# Reading a minibinder's interface with an N-acetyltransferase

The target is an N-acetyltransferase from Corynebacterium, possibly a single domain of the enzyme. The site spans several strands, with neighbouring loops and helical residues.

Target sequence: MEQTSSPGTNAAQGDSRLEVSRTESSYLLDVEGQRAGFADFLDRGEVRDFNHTVVFPEFRGRGLSAPLIEGALQDTRRAGLKVRPTCSAVARFIEGNPEYQDLVVQEG

The starting design is a helical minibinder of 65 residues with no reliably predicted pose.

Starting sequence: SIILTIEQLLEFHDWLKKNGLYEAFLGAKDEDEQIEIAKKYVKNEKIAEAYVEQYKEYFPPADDD

Computed backbone of the complex, before any changes:
Amino acid sequence: MEQTSSPGTNAAQGDSRLEVSRTESSYLLDVEGQRAGFADFLDRGEVRDFNHTVVFPEFRGRGLSAPLIEGALQDTRRAGLKVRPTCSAVARFIEGNPEYQDLVVQEG
Amino acid sequence: SIILTIEQLLEFHDWLKKNGLYEAFLGAKDEDEQIEIAKKYVKNEKIAEAYVEQYKEYFPPADDD
């Protein structure tokens, strides 16, 4: 049985079942079993660089990037990693949810 | 015109990551660099151009409303 580290599993948004899972390089969002988007990352040392976040056109306008990104950040914290918010969706989420600001790596 | 499916675009996306080319693809200075990367996946320039164009169309950054 394939196990996924699924932060934020079963986060309800309206009446839809949401699942966030992780691969080696992506967090995946499924809505009622259908792939709705992803948040890609690249690990460099102890920094997880979130470099591309997508919600597919059929799923836009429903606020679905928020549960995807929050699940990804919670899992990243559990993994003991820092975050580089290269993609603007992740950066914007952190601006609106300052409890994740301590994850952000400081770079010059 | 070549019309690619989302499954084909996801397969290209996974190939970029598996081959260590994803960061280079996202950070390319222009489309010509992206097309050169896509040509390593397919050996046809017009098909590679379609991958680059349609990848950007289907996978824009989430905050690009």
């Amino acid at each position: 049985m394939e196990q996924t580290s699924s932060p934020g599993t079963n986060a309800a948004q309206g009446d839809s079942r949401l699942e966030v899972s992780r691969t080696e390089s992506s967090y995946l969002l499924d809505v009622e079993g259908q792939r709705a988007g992803f948040a890609d990352f690249l690990d460099r040392g102890e920094v997880r660089d979130f470099n591309h976040t997508v919600v597919f056109p059929e799923f836009r306008g429903r606020g679905l990037s928020a549960p995807l990104i929050e699940g990804a950040l919670q899992d990243t914290r559990r993994a003991g990693l820092k975050v580089r918010p290269t993609c603007s969706a992740v950066a914007r989420f952190i601006e609106g949810n300052p409890e994740y600001q301590d994850l952000v790596v400081q770079e010059g | 015109s070549i019309i690619l499916t989302i499954e084909q675009l996801l397969e290209f996306h996974d190939w970029l990551k598996k081959n260590g080319l994803y960061e280079a693809f996202l950070g390319a200075k222009d489309e010509d660099e992206q097309i050169e990367i896509a040509k390593k996946y397919v050996k046809n320039e017009k098909i590679a151009e379609a991958y680059v164009e349609q990848y950007k169309e289907y996978f824009p950054p989430a905050d690009d409303d």

All structures and binding effects here are computed, not measured. Each variant is built from the running best and compared with it. Residues belong to the binder unless marked as the target's.

## The helices and their flanking loops

Problem: What happens with Ile6 to Tyr in helix 1, Glu23 to Trp in helix 2 and Pro61 to Tyr in the tail?

Solution: The variant is predicted to impair binding and is dropped. Neither it nor the starting design docks convincingly, so contacts cannot explain the difference.

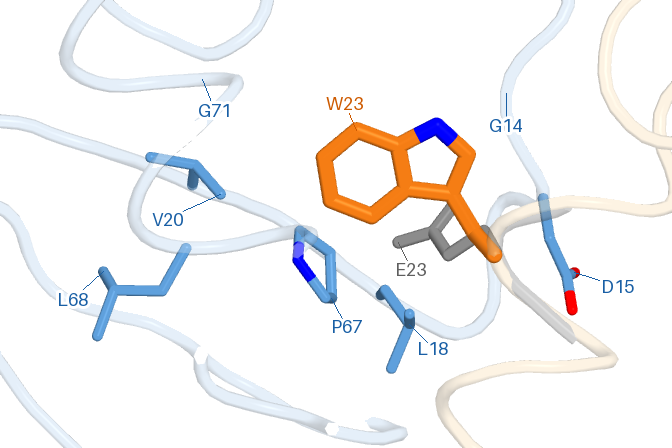
Glu23 to Trp near target Leu18, Val20 and Leu68, with the old binder laid onto the new pose (old side chain gray, new orange, target blue). In every panel, a dashed line is a polar contact in that particular model; the discussion ignores those that don't recur across predictions.

Problem: How do Thr5 to Ser before helix 1, Tyr58 to Asn in helix 4 and Pro60 to Ala just after it fare?

Solution: Together they are predicted to improve binding, giving a new running best. A credible pose appears, with Asn58 resting on target Pro57 and making a backbone hydrogen bond with target Arg60. Ala60 grazes target Thr53, Val54 and Arg60, while Ser5 has no lasting contact. A smaller side chain and a freer backbone may help this end settle, but no substitution is isolated.

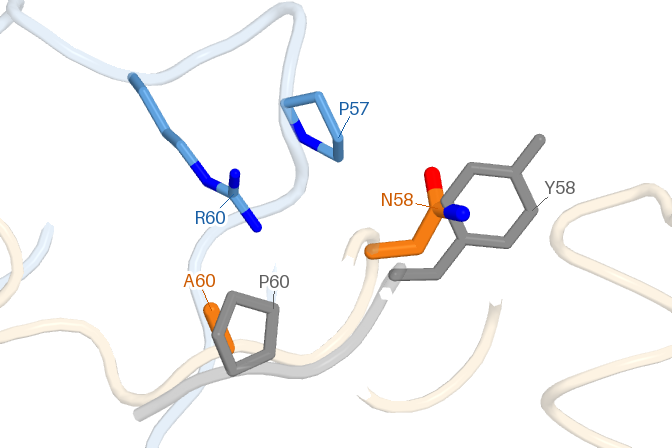
Tyr58 to Asn and Pro60 to Ala beside target Pro57 and Arg60.

Problem: What does Ile2 to Met do in the N-terminal loop?

Solution: It is predicted to improve binding and is carried forward. Neither side chain touches the target consistently, so the contacts offer no reason.

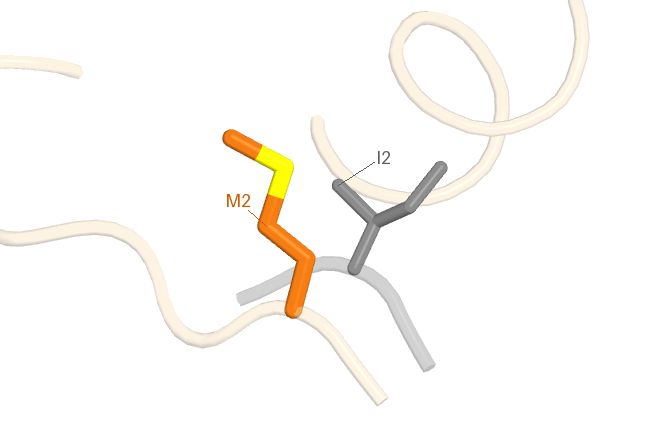
Ile2 to Met, with no target residue near enough to draw.

## Facing the target's aromatic side chains

Problem: What follows from Leu10 to Met in helix 1, Tyr55 to Gly in helix 4 and Asp64 to Asn in the tail?

Solution: This combination is predicted to impair binding and is set aside. Met10 keeps leucine's contacts with target Phe38 and Phe56, Asn64 newly brushes target Arg92, and Lys17 gains packing against target Ser25. Glycine, however, gives up Tyr55's packing on target His52, a plausible but unproven cost.

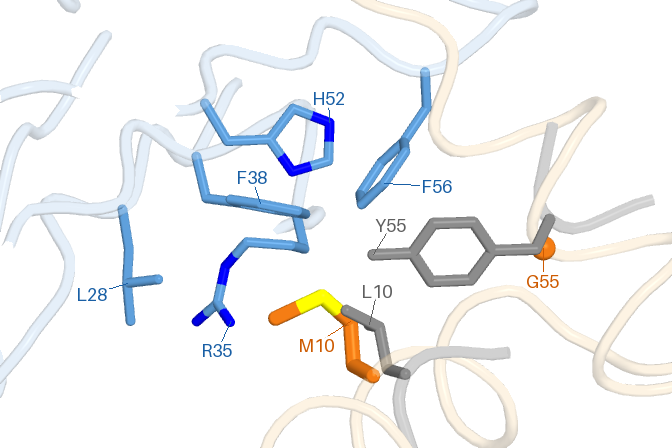
Leu10 to Met and Tyr55 to Gly with target Phe38, His52 and Phe56.

Problem: What about Tyr55 to Thr and Glu57 to Gln in helix 4, plus Ala60 to Tyr?

Solution: They are predicted to impair binding severely, and the running best stands. Thr55 loses the contact with target His52. Tyr60 packs and hydrogen-bonds against target Arg60, and Pro61 gains a backbone hydrogen bond there. Yet positions 57 and 58 lose theirs, leaving Gln57 only skimming target Pro57. The new contacts may displace a better arrangement.

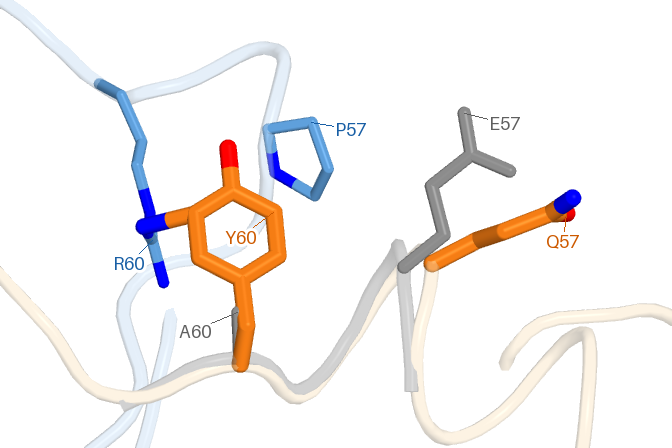
Ala60 to Tyr and Glu57 to Gln beside target Pro57 and Arg60.

Problem: How does the binder respond to Leu10 to Arg, Leu26 to Gly in helix 2 and Asp65 to Asn at the C-terminus?

Solution: The variant is predicted to impair binding greatly and is discarded. Arg10 forms a salt bridge with target Asp40 and still meets target Phe38, but leaves target Phe56. Gly26 loses leucine's contact with target His52, which His13 and Tyr22 now pack against. His13 leaves target Phe38, Lys17 loses hydrogen bonds to target Ser25 and Ser26, and position 65 stays free. The salt bridge probably cannot repay the lost hydrophobic packing.

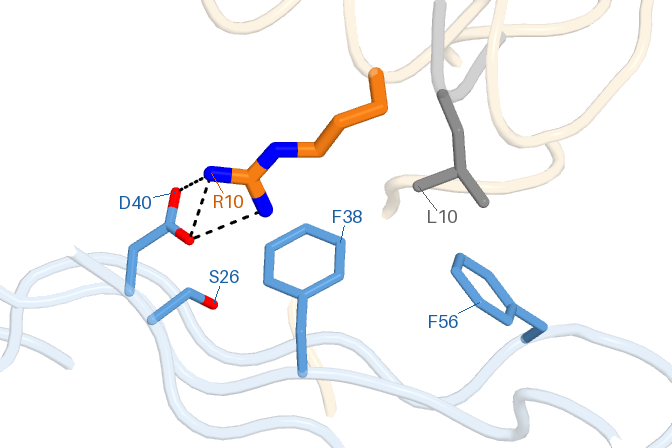
Leu10 to Arg among target Phe38, Asp40 and Phe56.

## Helix 2, helix 4 and the tail

Problem: What is the effect of Glu23 to Gln in helix 2?

Solution: Predicted binding is about the same, so Glu23 stays. Its packing on target Leu42 gives way to a faint touch on target Asn51, suggesting that neither this contact nor the charge matters much.

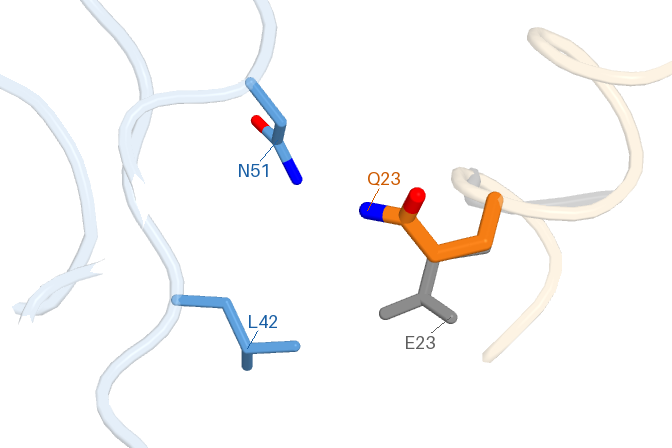
Glu23 to Gln near target Leu42 and Asn51.

Problem: What comes of Asp65 to Glu at the tail's tip?

Solution: It leaves predicted binding essentially unchanged and is not kept. Aspartate has no stable partner, and the longer glutamate merely grazes target Val55, Arg60 and Gly61.

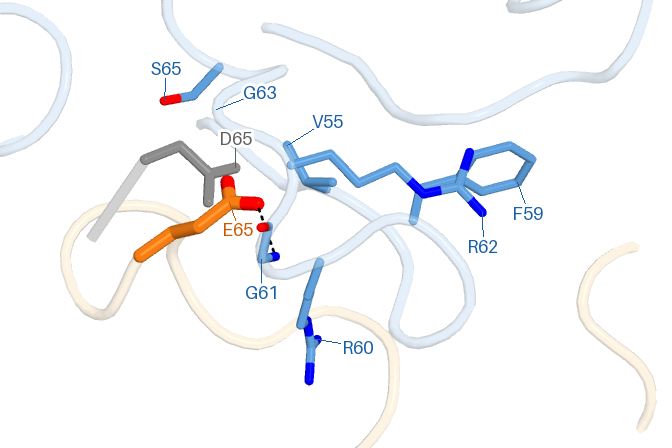
Asp65 to Glu near target Val55, Arg60 and Gly61.

Problem: How does Tyr55 to Phe, which removes a hydroxyl, fare?

Solution: It is predicted to improve binding and joins the running best. The ring's own contact with target His52 fades, while Pro61 now packs there. Lys17 packs on target Ser25, and Asp65 hydrogen-bonds to the backbone of target Leu64. Lost are Tyr22's hydrogen bond to target His52 and Asp63's salt bridge with target Arg92. The benefit may come from this wider resettling.

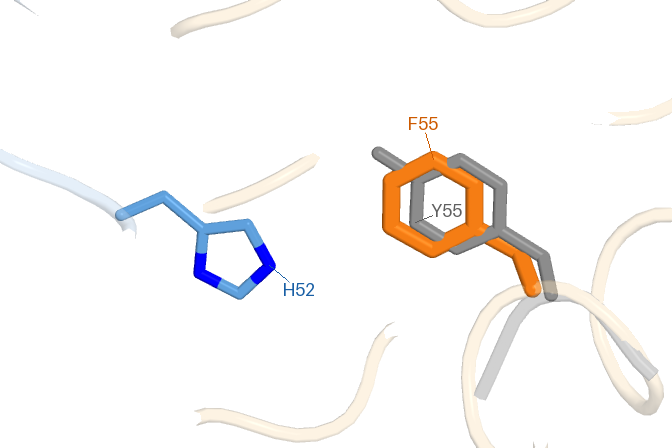
Tyr55 to Phe beside target His52.

Problem: What results from Leu10 to Met, Tyr22 to Phe in helix 2 and Phe55 to Gly?

Solution: The trio is predicted to improve binding and becomes the running best. Met10 adds target Arg35 to the contacts with target Phe38 and Phe56. Tyr22 had packed and hydrogen-bonded against target Asp40, whereas Phe22 packs on target His52. Gly55 makes no lasting contact. Ile6, His13 and Glu57 gain packing on target Arg35, Asp40 and Pro57, respectively. Lys17 loses packing on target Ser25 and a hydrogen bond to target Ser26, and Glu23 loses a salt bridge with target Arg44.

Met10 and Gly55 also appeared in an earlier variant that fared worse. Perhaps Phe22 now covers target His52 and makes a ring at 55 dispensable, though the backgrounds differ in other ways too.

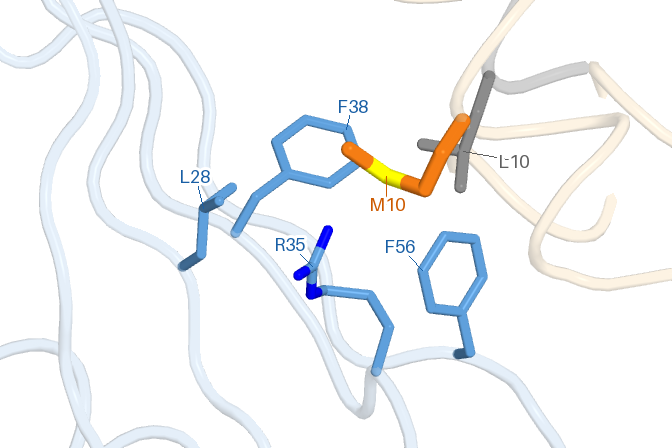
Leu10 to Met among target Leu28, Arg35, Phe38 and Phe56.

## Helices 1, 3 and 4, and the tail

Problem: What does Gln34 to Arg do in helix 3?

Solution: Predicted binding hardly moves, and Gln34 is retained. Neither residue engages the target, so the added charge has no evident partner there.

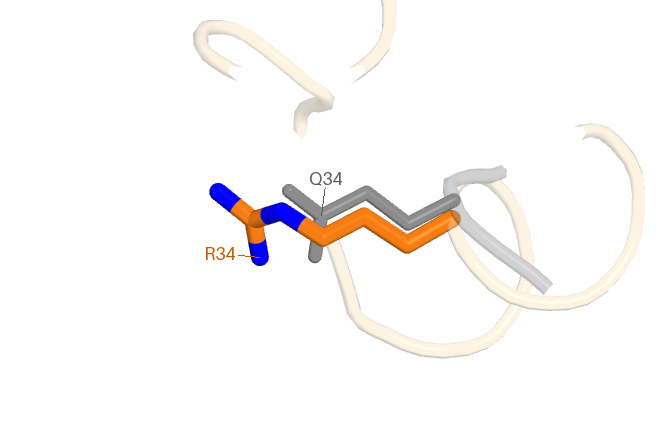
Gln34 to Arg, with no target residue close enough to show.

Problem: And Gln34 to Arg together with Glu11 to Ala and Lys18 to Ala in helix 1?

Solution: The prediction is level with the running best, which stays. Alanine generally suits helices, but none of these positions holds a target contact before or after.

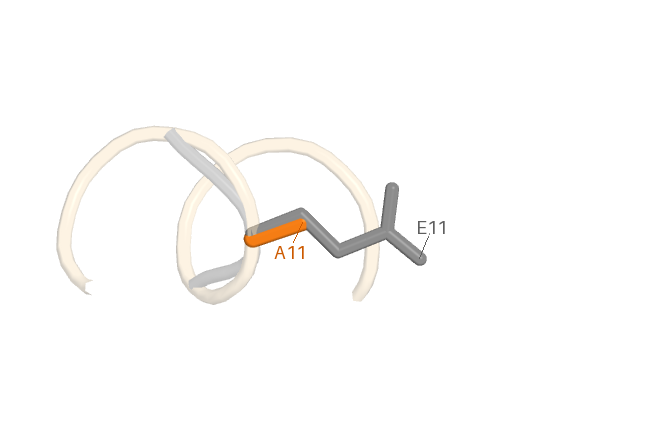
Glu11 to Ala, with no target residue in drawing range.

Problem: What happens with Phe59 to Lys in helix 4?

Solution: This substitution is predicted to impair binding sharply and is rejected. Phe59 packs against target Phe38 and Phe56 and makes a backbone hydrogen bond with target His52. With lysine, no reliable pose remains. A flexible, charged chain is probably a poor replacement for a ring in this aromatic cluster.

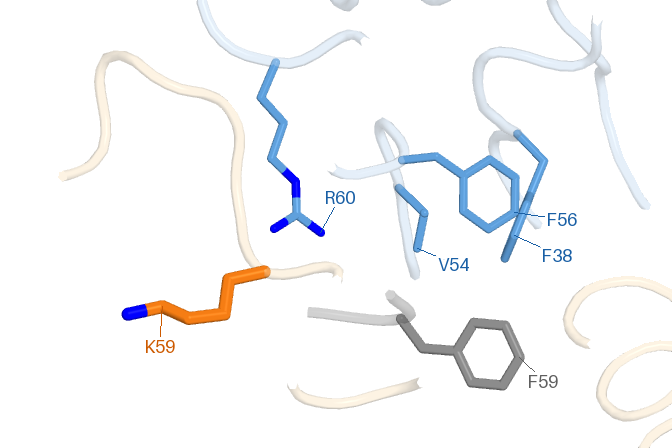
Phe59 to Lys near target Phe38, Val54 and Phe56, with the variant laid onto the earlier design's pose.

Problem: What does Asp64 to Asn do on its own?

Solution: It makes no clear difference to predicted binding and is left out. Aspartate lacks a steady contact, and asparagine only brushes target Arg92. This hints that it was not the source of the earlier loss alongside Met10 and Gly55.

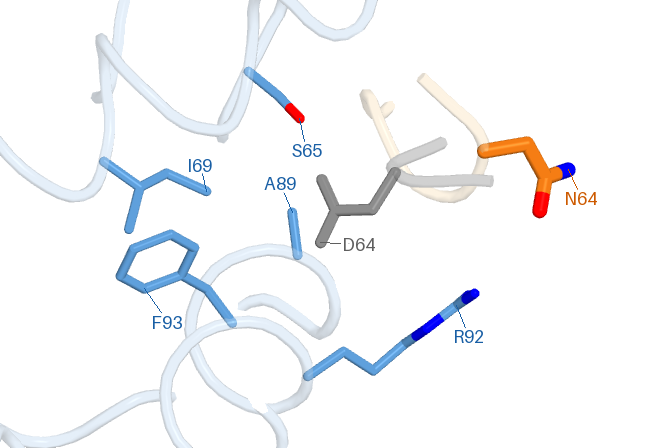
Asp64 to Asn near target Ser65, Ala89 and Arg92.

Problem: How do Met10 to Leu, His13 to Leu in helix 1 and Phe22 to Arg fare?

Solution: They are predicted to impair binding heavily, and none is kept. Leu10 retains target Arg35 and Phe56 but loses target Phe38. Leu13 packs on both target phenylalanines but cannot supply histidine's hydrogen bond to target Asp40. Arg22 leaves target His52 for target Phe38, a hydrogen bond to target Ser26 and a salt bridge with target Asp40.

Ile6 loses target Arg35 and Phe56, Lys17 shifts its packing from target Asp40 to Ser25, and Leu26 gains target Phe38. The interface seems to be pulled out of register, though no single substitution can be blamed.

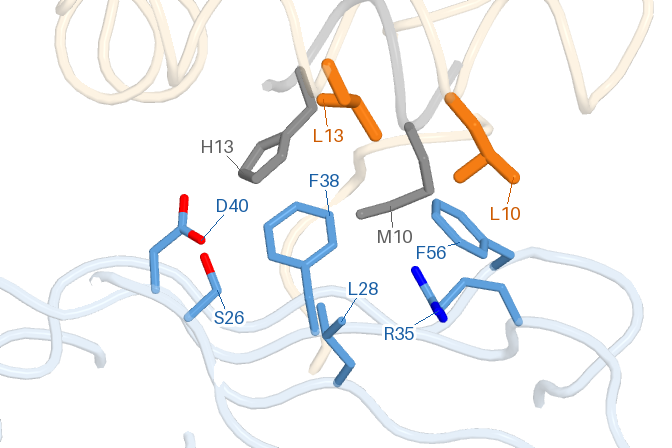
Met10 to Leu and His13 to Leu with target Arg35, Phe38, Asp40 and Phe56.

Problem: What is the effect of Lys18 to Ala alone?

Solution: Predicted binding holds steady, and Lys18 remains. Neither side chain has a lasting target contact, consistent with a position outside the interface.

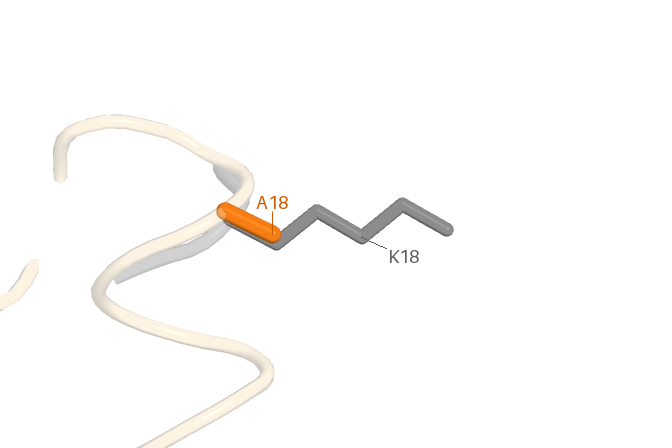
Lys18 to Ala, with no target residue near enough to appear.

## What this target wants from a binder

The overall best carries Met2, Ser5, Met10, Phe22, Gly55, Asn58 and Ala60. It has a confidently modelled interface and is predicted to bind far better than the starting design.

Best sequence: SMILSIEQLMEFHDWLKKNGLFEAFLGAKDEDEQIEIAKKYVKNEKIAEAYVEQGKENFAPADDD

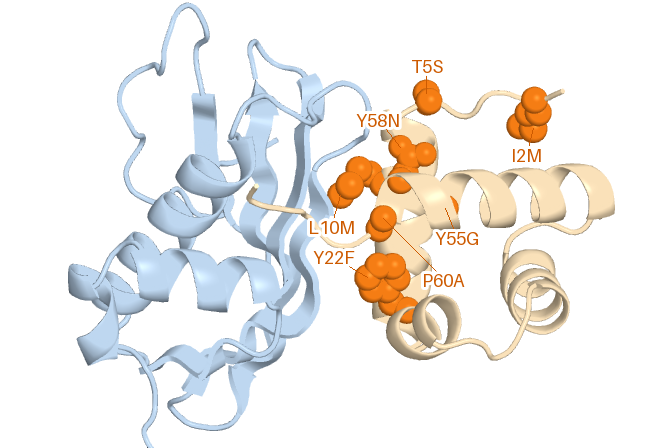
The whole final complex, with the target pale blue, the binder pale orange and side chains that differ from the start as orange spheres.

The predictions favor hydrophobic cover for target Phe38 and Phe56, supplied by an aromatic ring at 59 and by Met10, with Ile6 joining at target Phe56 and Arg35. Phe59 has the clearest individual support. Nonpolar Phe22, Leu26 and Pro61 surround target His52, while polar His13 and positively charged Lys17 pair with target Asp40.

Glu57 and Asn58 rest on target Pro57 and make backbone hydrogen bonds with target Arg60, with a small residue at binder position 60. In the tail, Ala62 pairs backbone to backbone with target Thr53, and acidic Asp63 meets target Arg92.

The predictions argue against lysine at 59 and, less directly, against arginine at 10 or 22, glycine at 26, leucine at 13 and tyrosine at 60, each seen only in combination. Both variants that trade hydrophobic packing for an arginine salt bridge to target Asp40 fare much worse. The substitutions tried at 11, 18, 34, 64 and 65 offer no predicted gain.